Q: A phenylalanine on a strand of the target offers its aromatic ring to a 74-residue minibinder. The target is putative protein p31 from Acyrthosiphon pisum secondary endosymbiont phage 1: MEIKVIENIEQFYRFFTDKAKVGYAMENNGEYQLKNNQLYVGVYEGLMLVGFFSIEFIRNKLIEVHPVFEPGFRGQYALAATKRFSNWLINNIHFSTVITYVPEKTPWGKVICQLMKMRKVGVIDNALTAGHHQINMTLYQVTKEELVNGWKQRR

The binder starts as: PSEEAIESARNRLKNLKDSYLRKLKKHPGSKKLKREYKKILSELVQLLRNAMGDNEEVEKIIKEYEKKFKKLLQ

This is the structural model for those sequences.
């Protein structure tokens, strides 16, 4: 497993042409598009991109992060990747706090947030629209200081 | 930031420039293409400054590509 910024735009676009891989992270009526104001950090098995983390600056030091993984890589693999990614964040990105949203009934996302010791901030009602259904999302946060302390303990 | 992260920032700017040049060959003189890539460059520069702007080498890379890219977008 290797964690690095995605540099090969063609490989990245191929990953996003498969709606089964990314559809759970997007509203059904939207077309997924790469945003030039986001940093994308890839998770690689050899030369194969199997997942990524998106990073968006909401404020100067407040970042929003979202993991996206192939279906077979969403369990223990995604957790291990998230731990390696948190170390990468600490060492490479200027930030104070990370936030993320987990859609209701997305058990692997919630479990990862809990195991990363992220704090539940609250539930945002009707935050995601999927067809005729509205889905609540749970907001989690963790500070850089909390990540650094957790990383040192989890060697 | 690591040397690898700094080089990735450089490559992202390089890849944007190369993408512009490829599309420019298909649509010579396109004002729409110039406007799009001016916006994209500005957004990428702001992202890199937010993420790594305290690093002198990253700032030098940003300024190098802003100069080269502004020439191409004129």
């Amino acid at each position: 497993m290797e964690i690095k910024v995605i540099e090969n735009i063609e490989q990245f676009y191929r990953f996003f042409t498969d709606k089964a891989k990314v559809g759970y992270a997007m509203e059904n009526n939207g077309e997924y598009q790469l945003k030039n104001n986001q940093l994308y950090v890839g998770v690689y098995e050899g030369l194969m991109l199997v997942g990524f983390f998106s990073i968006e600056f909401i404020r100067n030091k407040l970042i929003e992060v979202h993991p996206v993984f192939e279906p077979g890589f969403r369990g223990q693999y995604a957790l291990a990747a998230t731990k390696r990614f948190s170390n990468w964040l600490i060492n490479n990105i200027h930030f104070s706090t990370v936030i993320t949203y987990v859609p209701e009934k997305t058990p692997w996302g919630k479990v990862i947030c809990q195991l990363m010791k992220m704090r539940k901030v609250g539930v945002i009602d009707n935050a995601l629209t999927a067809g005729h259904h509205q889905i609540n999302m749970t907001l989690y946060q963790v500070t850089k200081e909390e990540l650094v302390n957790g990383w040192k303990q989890r060697r | 930031p690591s040397e690898e992260a700094i080089e990735s920032a450089r490559n992202r700017l390089k890849n944007l420039k190369d993408s512009y040049l490829r599309k420019l060959k298909k649509h010579p003189g396109s004002k729409k293409l110039k406007r799009e890539y001016k916006k994209i460059l500005s957004e990428l520069v702001q992202l890199l400054r937010n993420a790594m702007g305290d690093n002198e080498e990253v700032e030098k890379i940003i300024k190098e590509y802003e100069k080269k890219f502004k020439k191409l977008l004129q």

How do they meet?

A: The binder's first helix lies against target Val5, Glu7 and Asn92. Its second runs along target Asn36 to Leu39 and that ring, Phe57. All structures and binding changes here are computed predictions, not observations.

Q: What does N50K do?

A: Binder Asn50, in the second helix, rests against target Phe57. Predicted binding is about the same, so the change is dropped. Lysine keeps the ring contact, and its charge apparently adds little.

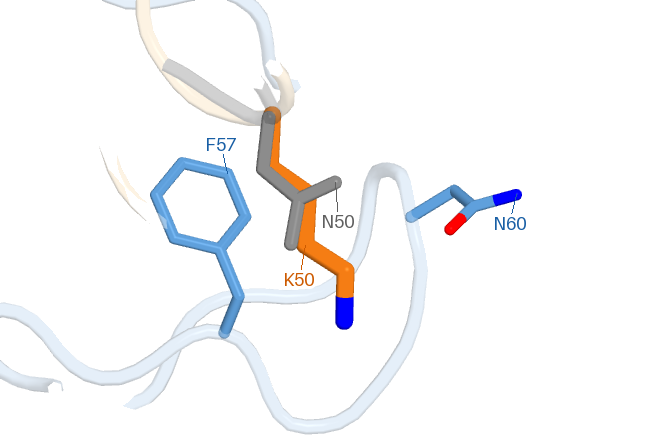
N50K beside target Phe57 and Asn60, with the old side chain gray, the new one orange and target residues blue. Throughout, dashed lines are the polar contacts of just the one model drawn; some don't hold up in repeat predictions, and the text doesn't count them.

Q: And M52S?

A: Binder Met52, in a loop, only grazes target Asn92 and Ile93. The predicted loss is large, and the binder has no reliable placement. Such faint contacts don't explain that; methionine may support the binder's own fold.

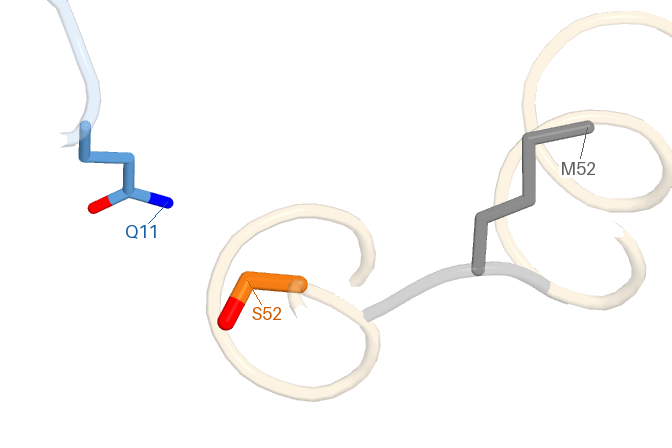
M52S with target Gln11, the old binder overlaid on the new pose.

Q: What about I40K?

A: Binder Ile40, in the second helix, lies against target Asn36. The modelled interface improves slightly, and this becomes the working design. Lysine only brushes Asn36, so perhaps a polar side chain simply suits this spot better.

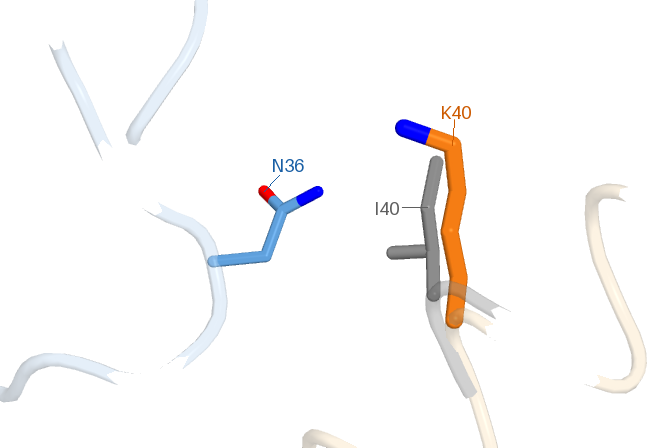
I40K beside target Asn36.

Q: How does E4Q+A51T fare?

A: Binder Glu4, in the first helix, sits near the like charge of target Glu2. Binder Ala51, in the second, touches target Phe57 and shares a backbone hydrogen bond with target His94. The pair is predicted to bind far worse, with no dependable pose. Branched threonine may crowd that close approach, though neither change is tested alone.

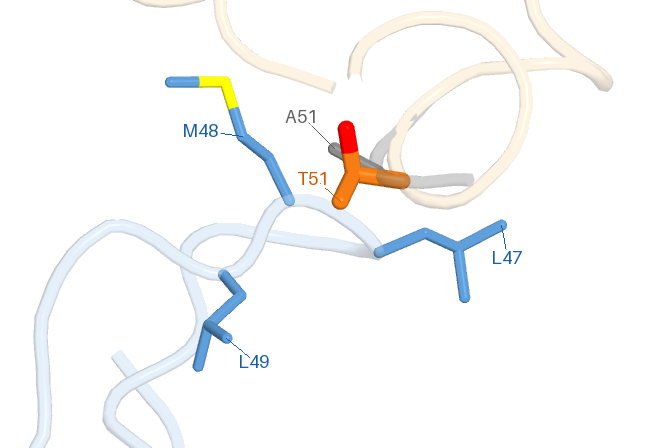
A51T with target Leu47, Met48 and Leu49, the old binder overlaid on the new pose.

Q: And E43N?

A: Binder Glu43, in the second helix, lightly touches target Asn36. The result is a predicted loss. Asparagine sits more closely against Asn36, but binder Arg12 leaves target Ile9. Asparagine's weaker preference for helices may contribute.

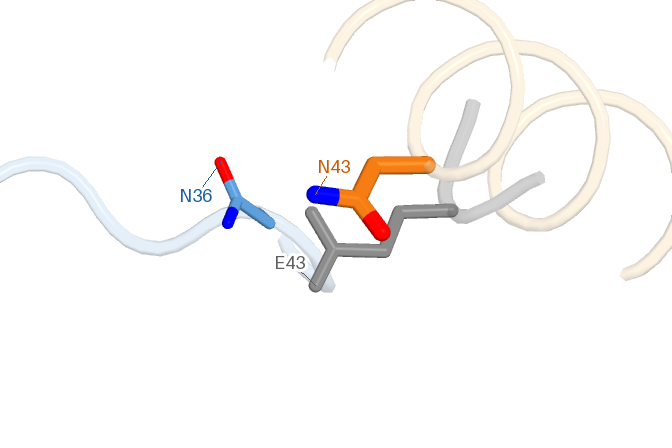
E43N beside target Asn36.

Q: What happens with N11H+L47E?

A: Binder Asn11, in the first helix, hydrogen-bonds to target Glu7. Binder Leu47, in the second, nestles among target Asn37, Gln38, Leu39 and Phe57. The modelled interface deteriorates sharply, leaving the pose uncertain. Burying a charge beside leucine and phenylalanine is probably costly, but the histidine could also matter.

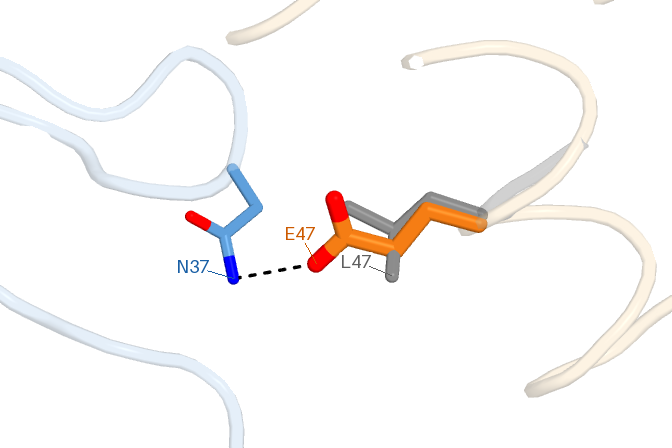
L47E with target Asn37, the old binder overlaid on the new pose.

Q: What about N50L?

A: Binder Asn50 still leans on target Phe57. Predicted binding is essentially unchanged, and the working design stays. Leucine touches the ring too, and binder Glu4 is no longer near target Glu2. Extra hydrophobicity here seems to earn nothing.

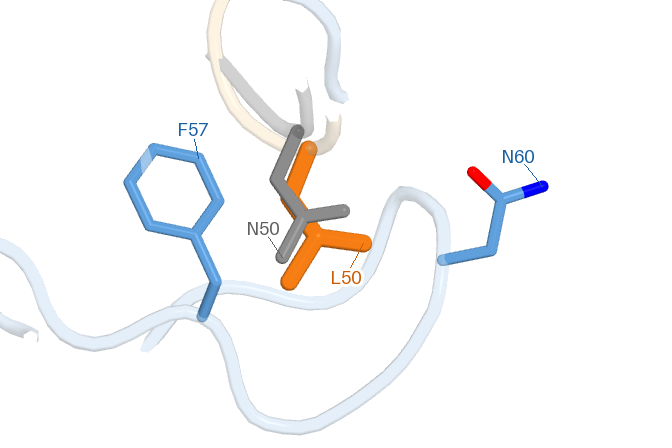
N50L beside target Phe57 and Asn60.

Q: And A51Y?

A: Binder Ala51 meets target Phe57 and the backbone of target His94. This step brings a large predicted loss, and no trustworthy pose emerges. With the backbones so close, there is probably room only for a small side chain, which would also fit the threonine result.

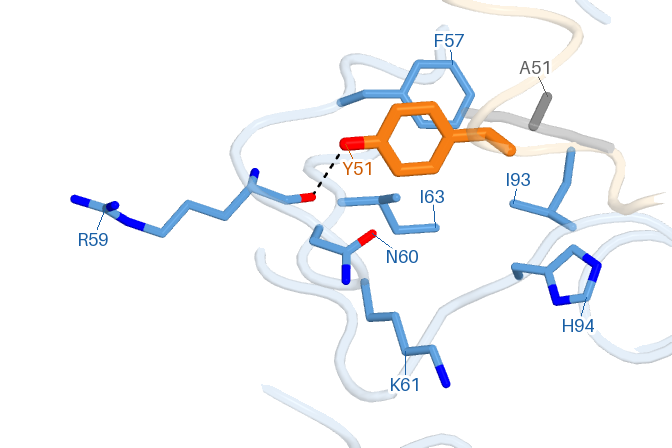
A51Y among target residues including Phe57, Ile93 and His94.

Q: What does A5V+N50K do?

A: Binder Ala5, in the first helix, just skims target Asn92 in the working design, while binder Asn50 contacts target Phe57. The pair is predicted to bind far better, and both changes are kept.

The new valine presses against target Trp88 and Asn92, and the lysine stays on Phe57. Binder Arg12 gains a hydrogen bond to the backbone of target Gln38, while binder Ser2 loses its side-chain bond to Asn92. Since N50K alone was neutral earlier, valine probably supplies the gain, its added methyl groups reaching the tryptophan.

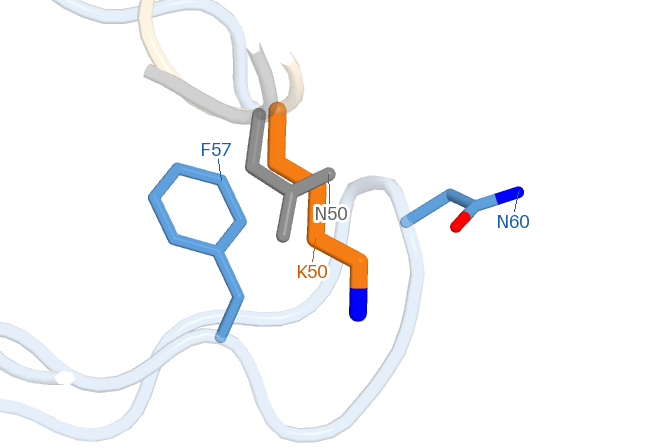
N50K, one change of the pair, beside target Phe57 and Asn60.

Q: How about K50W?

A: Binder Lys50 lies along target Phe57. The modelled interface deteriorates greatly. Tryptophan keeps that contact, and binder Ser2 and Glu43 gain hydrogen bonds to target Asn92 and Asn36, respectively. However, binder Ser8 loses its bond to target Glu7, and binder Arg12 loses its contact with Glu7 and its bond to target Gln38. The bulky ring may nudge the binder enough to disturb the first helix's contacts.

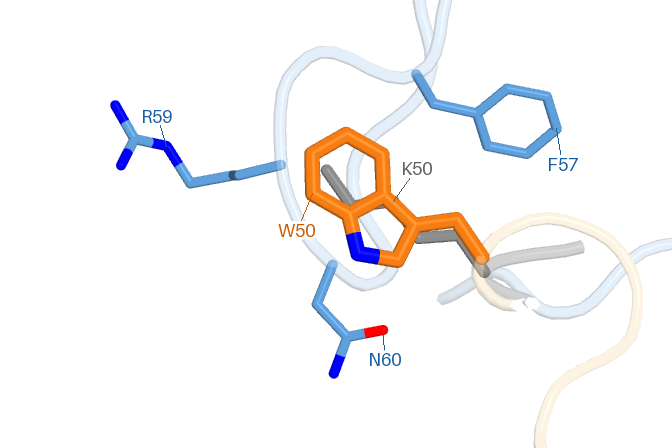
K50W beside target Phe57, Arg59 and Asn60.

Q: And L47V?

A: Binder Leu47 sits against target Asn37, Gln38, Leu39 and Phe57. This is a predicted gain, and it joins the working design. Valine keeps the same neighbours, and binder Ala51 now also reaches target Ile93. A shorter side chain that remains hydrophobic may let the helix settle closer.

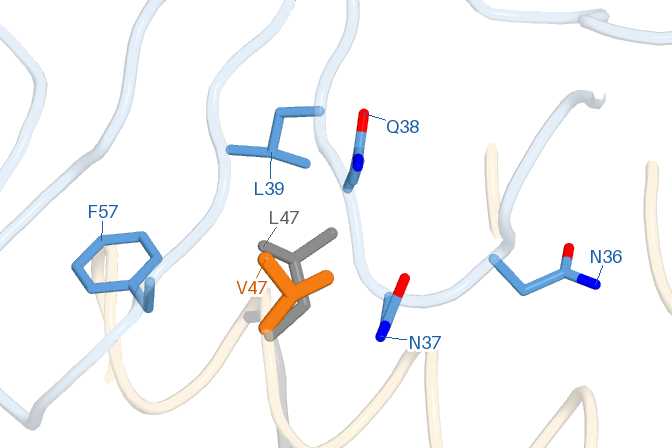
L47V among target Asn36, Asn37, Gln38, Leu39 and Phe57.

Q: What comes of L44Q+D54H?

A: Binder Leu44, in the second helix, shares a backbone hydrogen bond with target Asn36, and binder Asp54, in a loop, grazes target His94. The pair is predicted to bind worse.

Glutamine touches and hydrogen-bonds to Asn36, histidine rests on His94, and binder Lys40 gains a backbone bond to Asn36. Meanwhile binder Arg12, Asn15 and Ser19 lose contacts with target Glu7, Asn8 and Glu10, respectively. Those losses may outweigh the local additions, but neither change can be singled out.

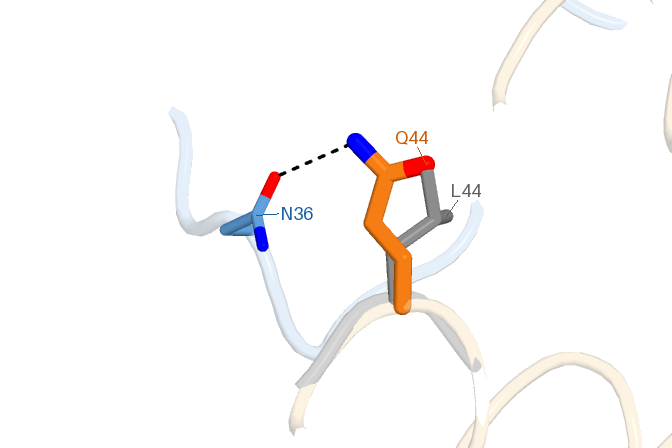
L44Q beside target Asn36.

Q: And R12H+K50Q?

A: Binder Arg12, in the first helix, lies across target Glu7 and Ile9 and bonds to the backbone of target Gln38. Binder Lys50 touches target Phe57. The predicted loss is large.

Histidine still touches Glu7 but bonds to the backbone of target Ile6 instead, and glutamine stays on Phe57. Binder Ser2 and Glu43 gain hydrogen bonds, while binder Ser8 and Ser19 lose theirs and binder Asn15 leaves target Asn8. Histidine probably lacks arginine's reach, though the glutamine may share responsibility.

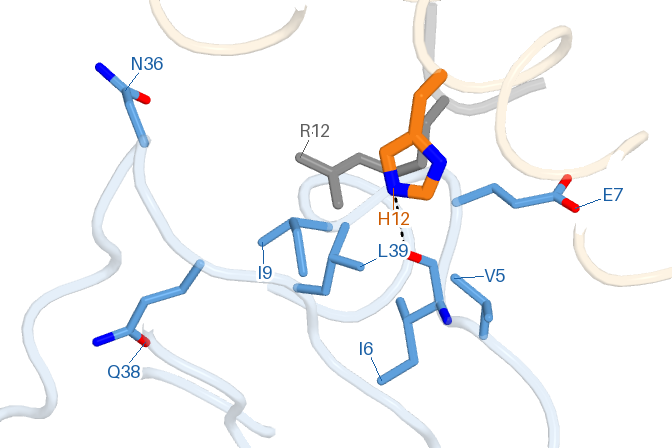
R12H among target residues including Ile6, Glu7, Ile9 and Gln38.

Q: What about S2N+S8W?

A: Binder Ser2, in the opening loop, bonds through its backbone to target Asn92. Binder Ser8, in the first helix, touches target Val5 and hydrogen-bonds to target Glu7. The modelled interface deteriorates severely, and the pose shifts.

Asparagine only brushes target Asn91 and Asn92, while tryptophan lies on target Val5 and Leu39. Binder Glu4 picks up target Lys4 and Val5, but binder Pro1 and Val5 leave Asn92, and binder Asn11 stops leaning on Glu7. Tryptophan may be too large for the original fit, although the changes aren't separated.

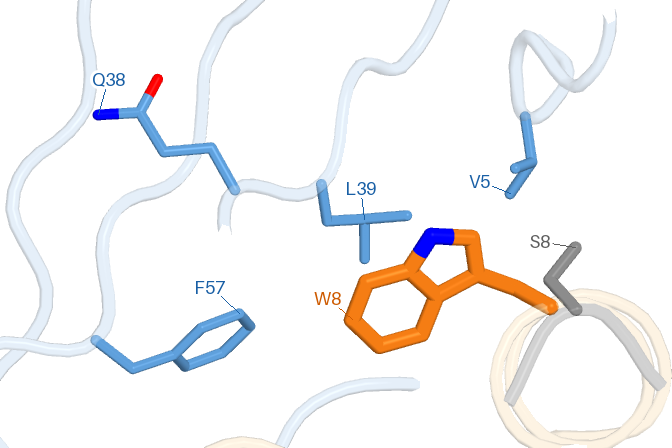
S8W with target Val5, Gln38, Leu39 and Phe57, the old binder overlaid on the new pose.

Q: How does S2H+N11H do?

A: Binder Ser2 and Asn11 hydrogen-bond to target Asn92 and Glu7, respectively. The design is predicted to bind far worse and cannot be placed with confidence. Either histidine might disrupt a bond that the smaller residue accommodates.

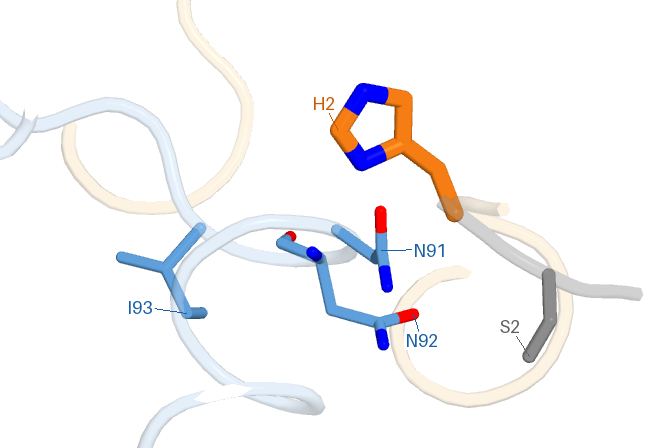
S2H beside target Asn91, Asn92 and Ile93.

Q: And S2Q?

A: Binder Ser2 has that backbone bond to target Asn92. This change alone gives a large predicted loss. Glutamine merely skims target Asn91 and Asn92, and binder Pro1, Ser8 and Asn15 lose packing against target Asn92, Glu7 and Asn8, respectively. New bonds from binder Arg12 and Lys40 to target Asn36, and a salt bridge from binder Lys23 to target Glu10, don't compensate. Serine's small size probably lets the backbone approach, consistent with the asparagine and histidine results.

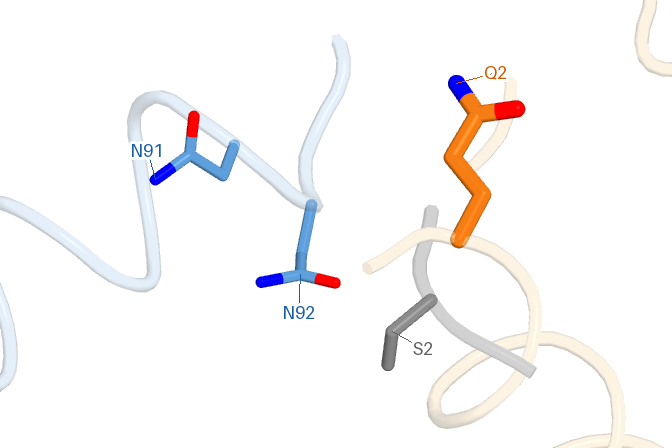
S2Q beside target Asn91 and Asn92.

Q: Which design comes out best overall?

A: The one carrying A5V+I40K+L47V+N50K. It has a confidently modelled interface and is predicted to bind far better than the start: PSEEVIESARNRLKNLKDSYLRKLKKHPGSKKLKREYKKKLSELVQVLRKAMGDNEEVEKIIKEYEKKFKKLLQ

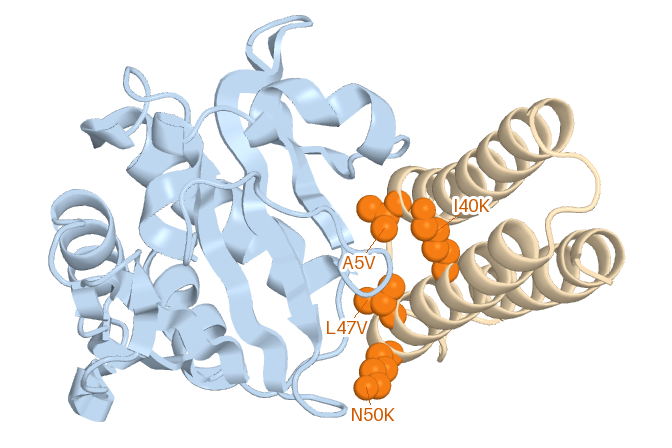
The whole final complex, with the target pale blue, the binder pale orange and side chains that differ from the start as orange spheres.

Q: So what does this target want from a binder?

A: The predictions favor compact hydrophobic side chains: binder Val5 against target Trp88 and Asn92, binder Val47 against target Leu39 and Phe57, and a small Ala51 where the binder's backbone meets target His94.

They also favor preserving the polar network. Binder Ser2 holds target Asn92, binder Ser8 and Asn11 bond to target Glu7, and binder Arg12 reaches target Gln38, although the evidence for the latter three comes only from paired changes. In the binder's second helix, lysine is slightly preferred to isoleucine at 40, glutamate is preferred to asparagine at 43, and 50 accepts asparagine, lysine or leucine.

The predictions argue against larger residues at binder positions 2 and 51, tryptophan at 50 and serine in place of Met52, and, less certainly, against bulk at 8 or a negative charge at 47.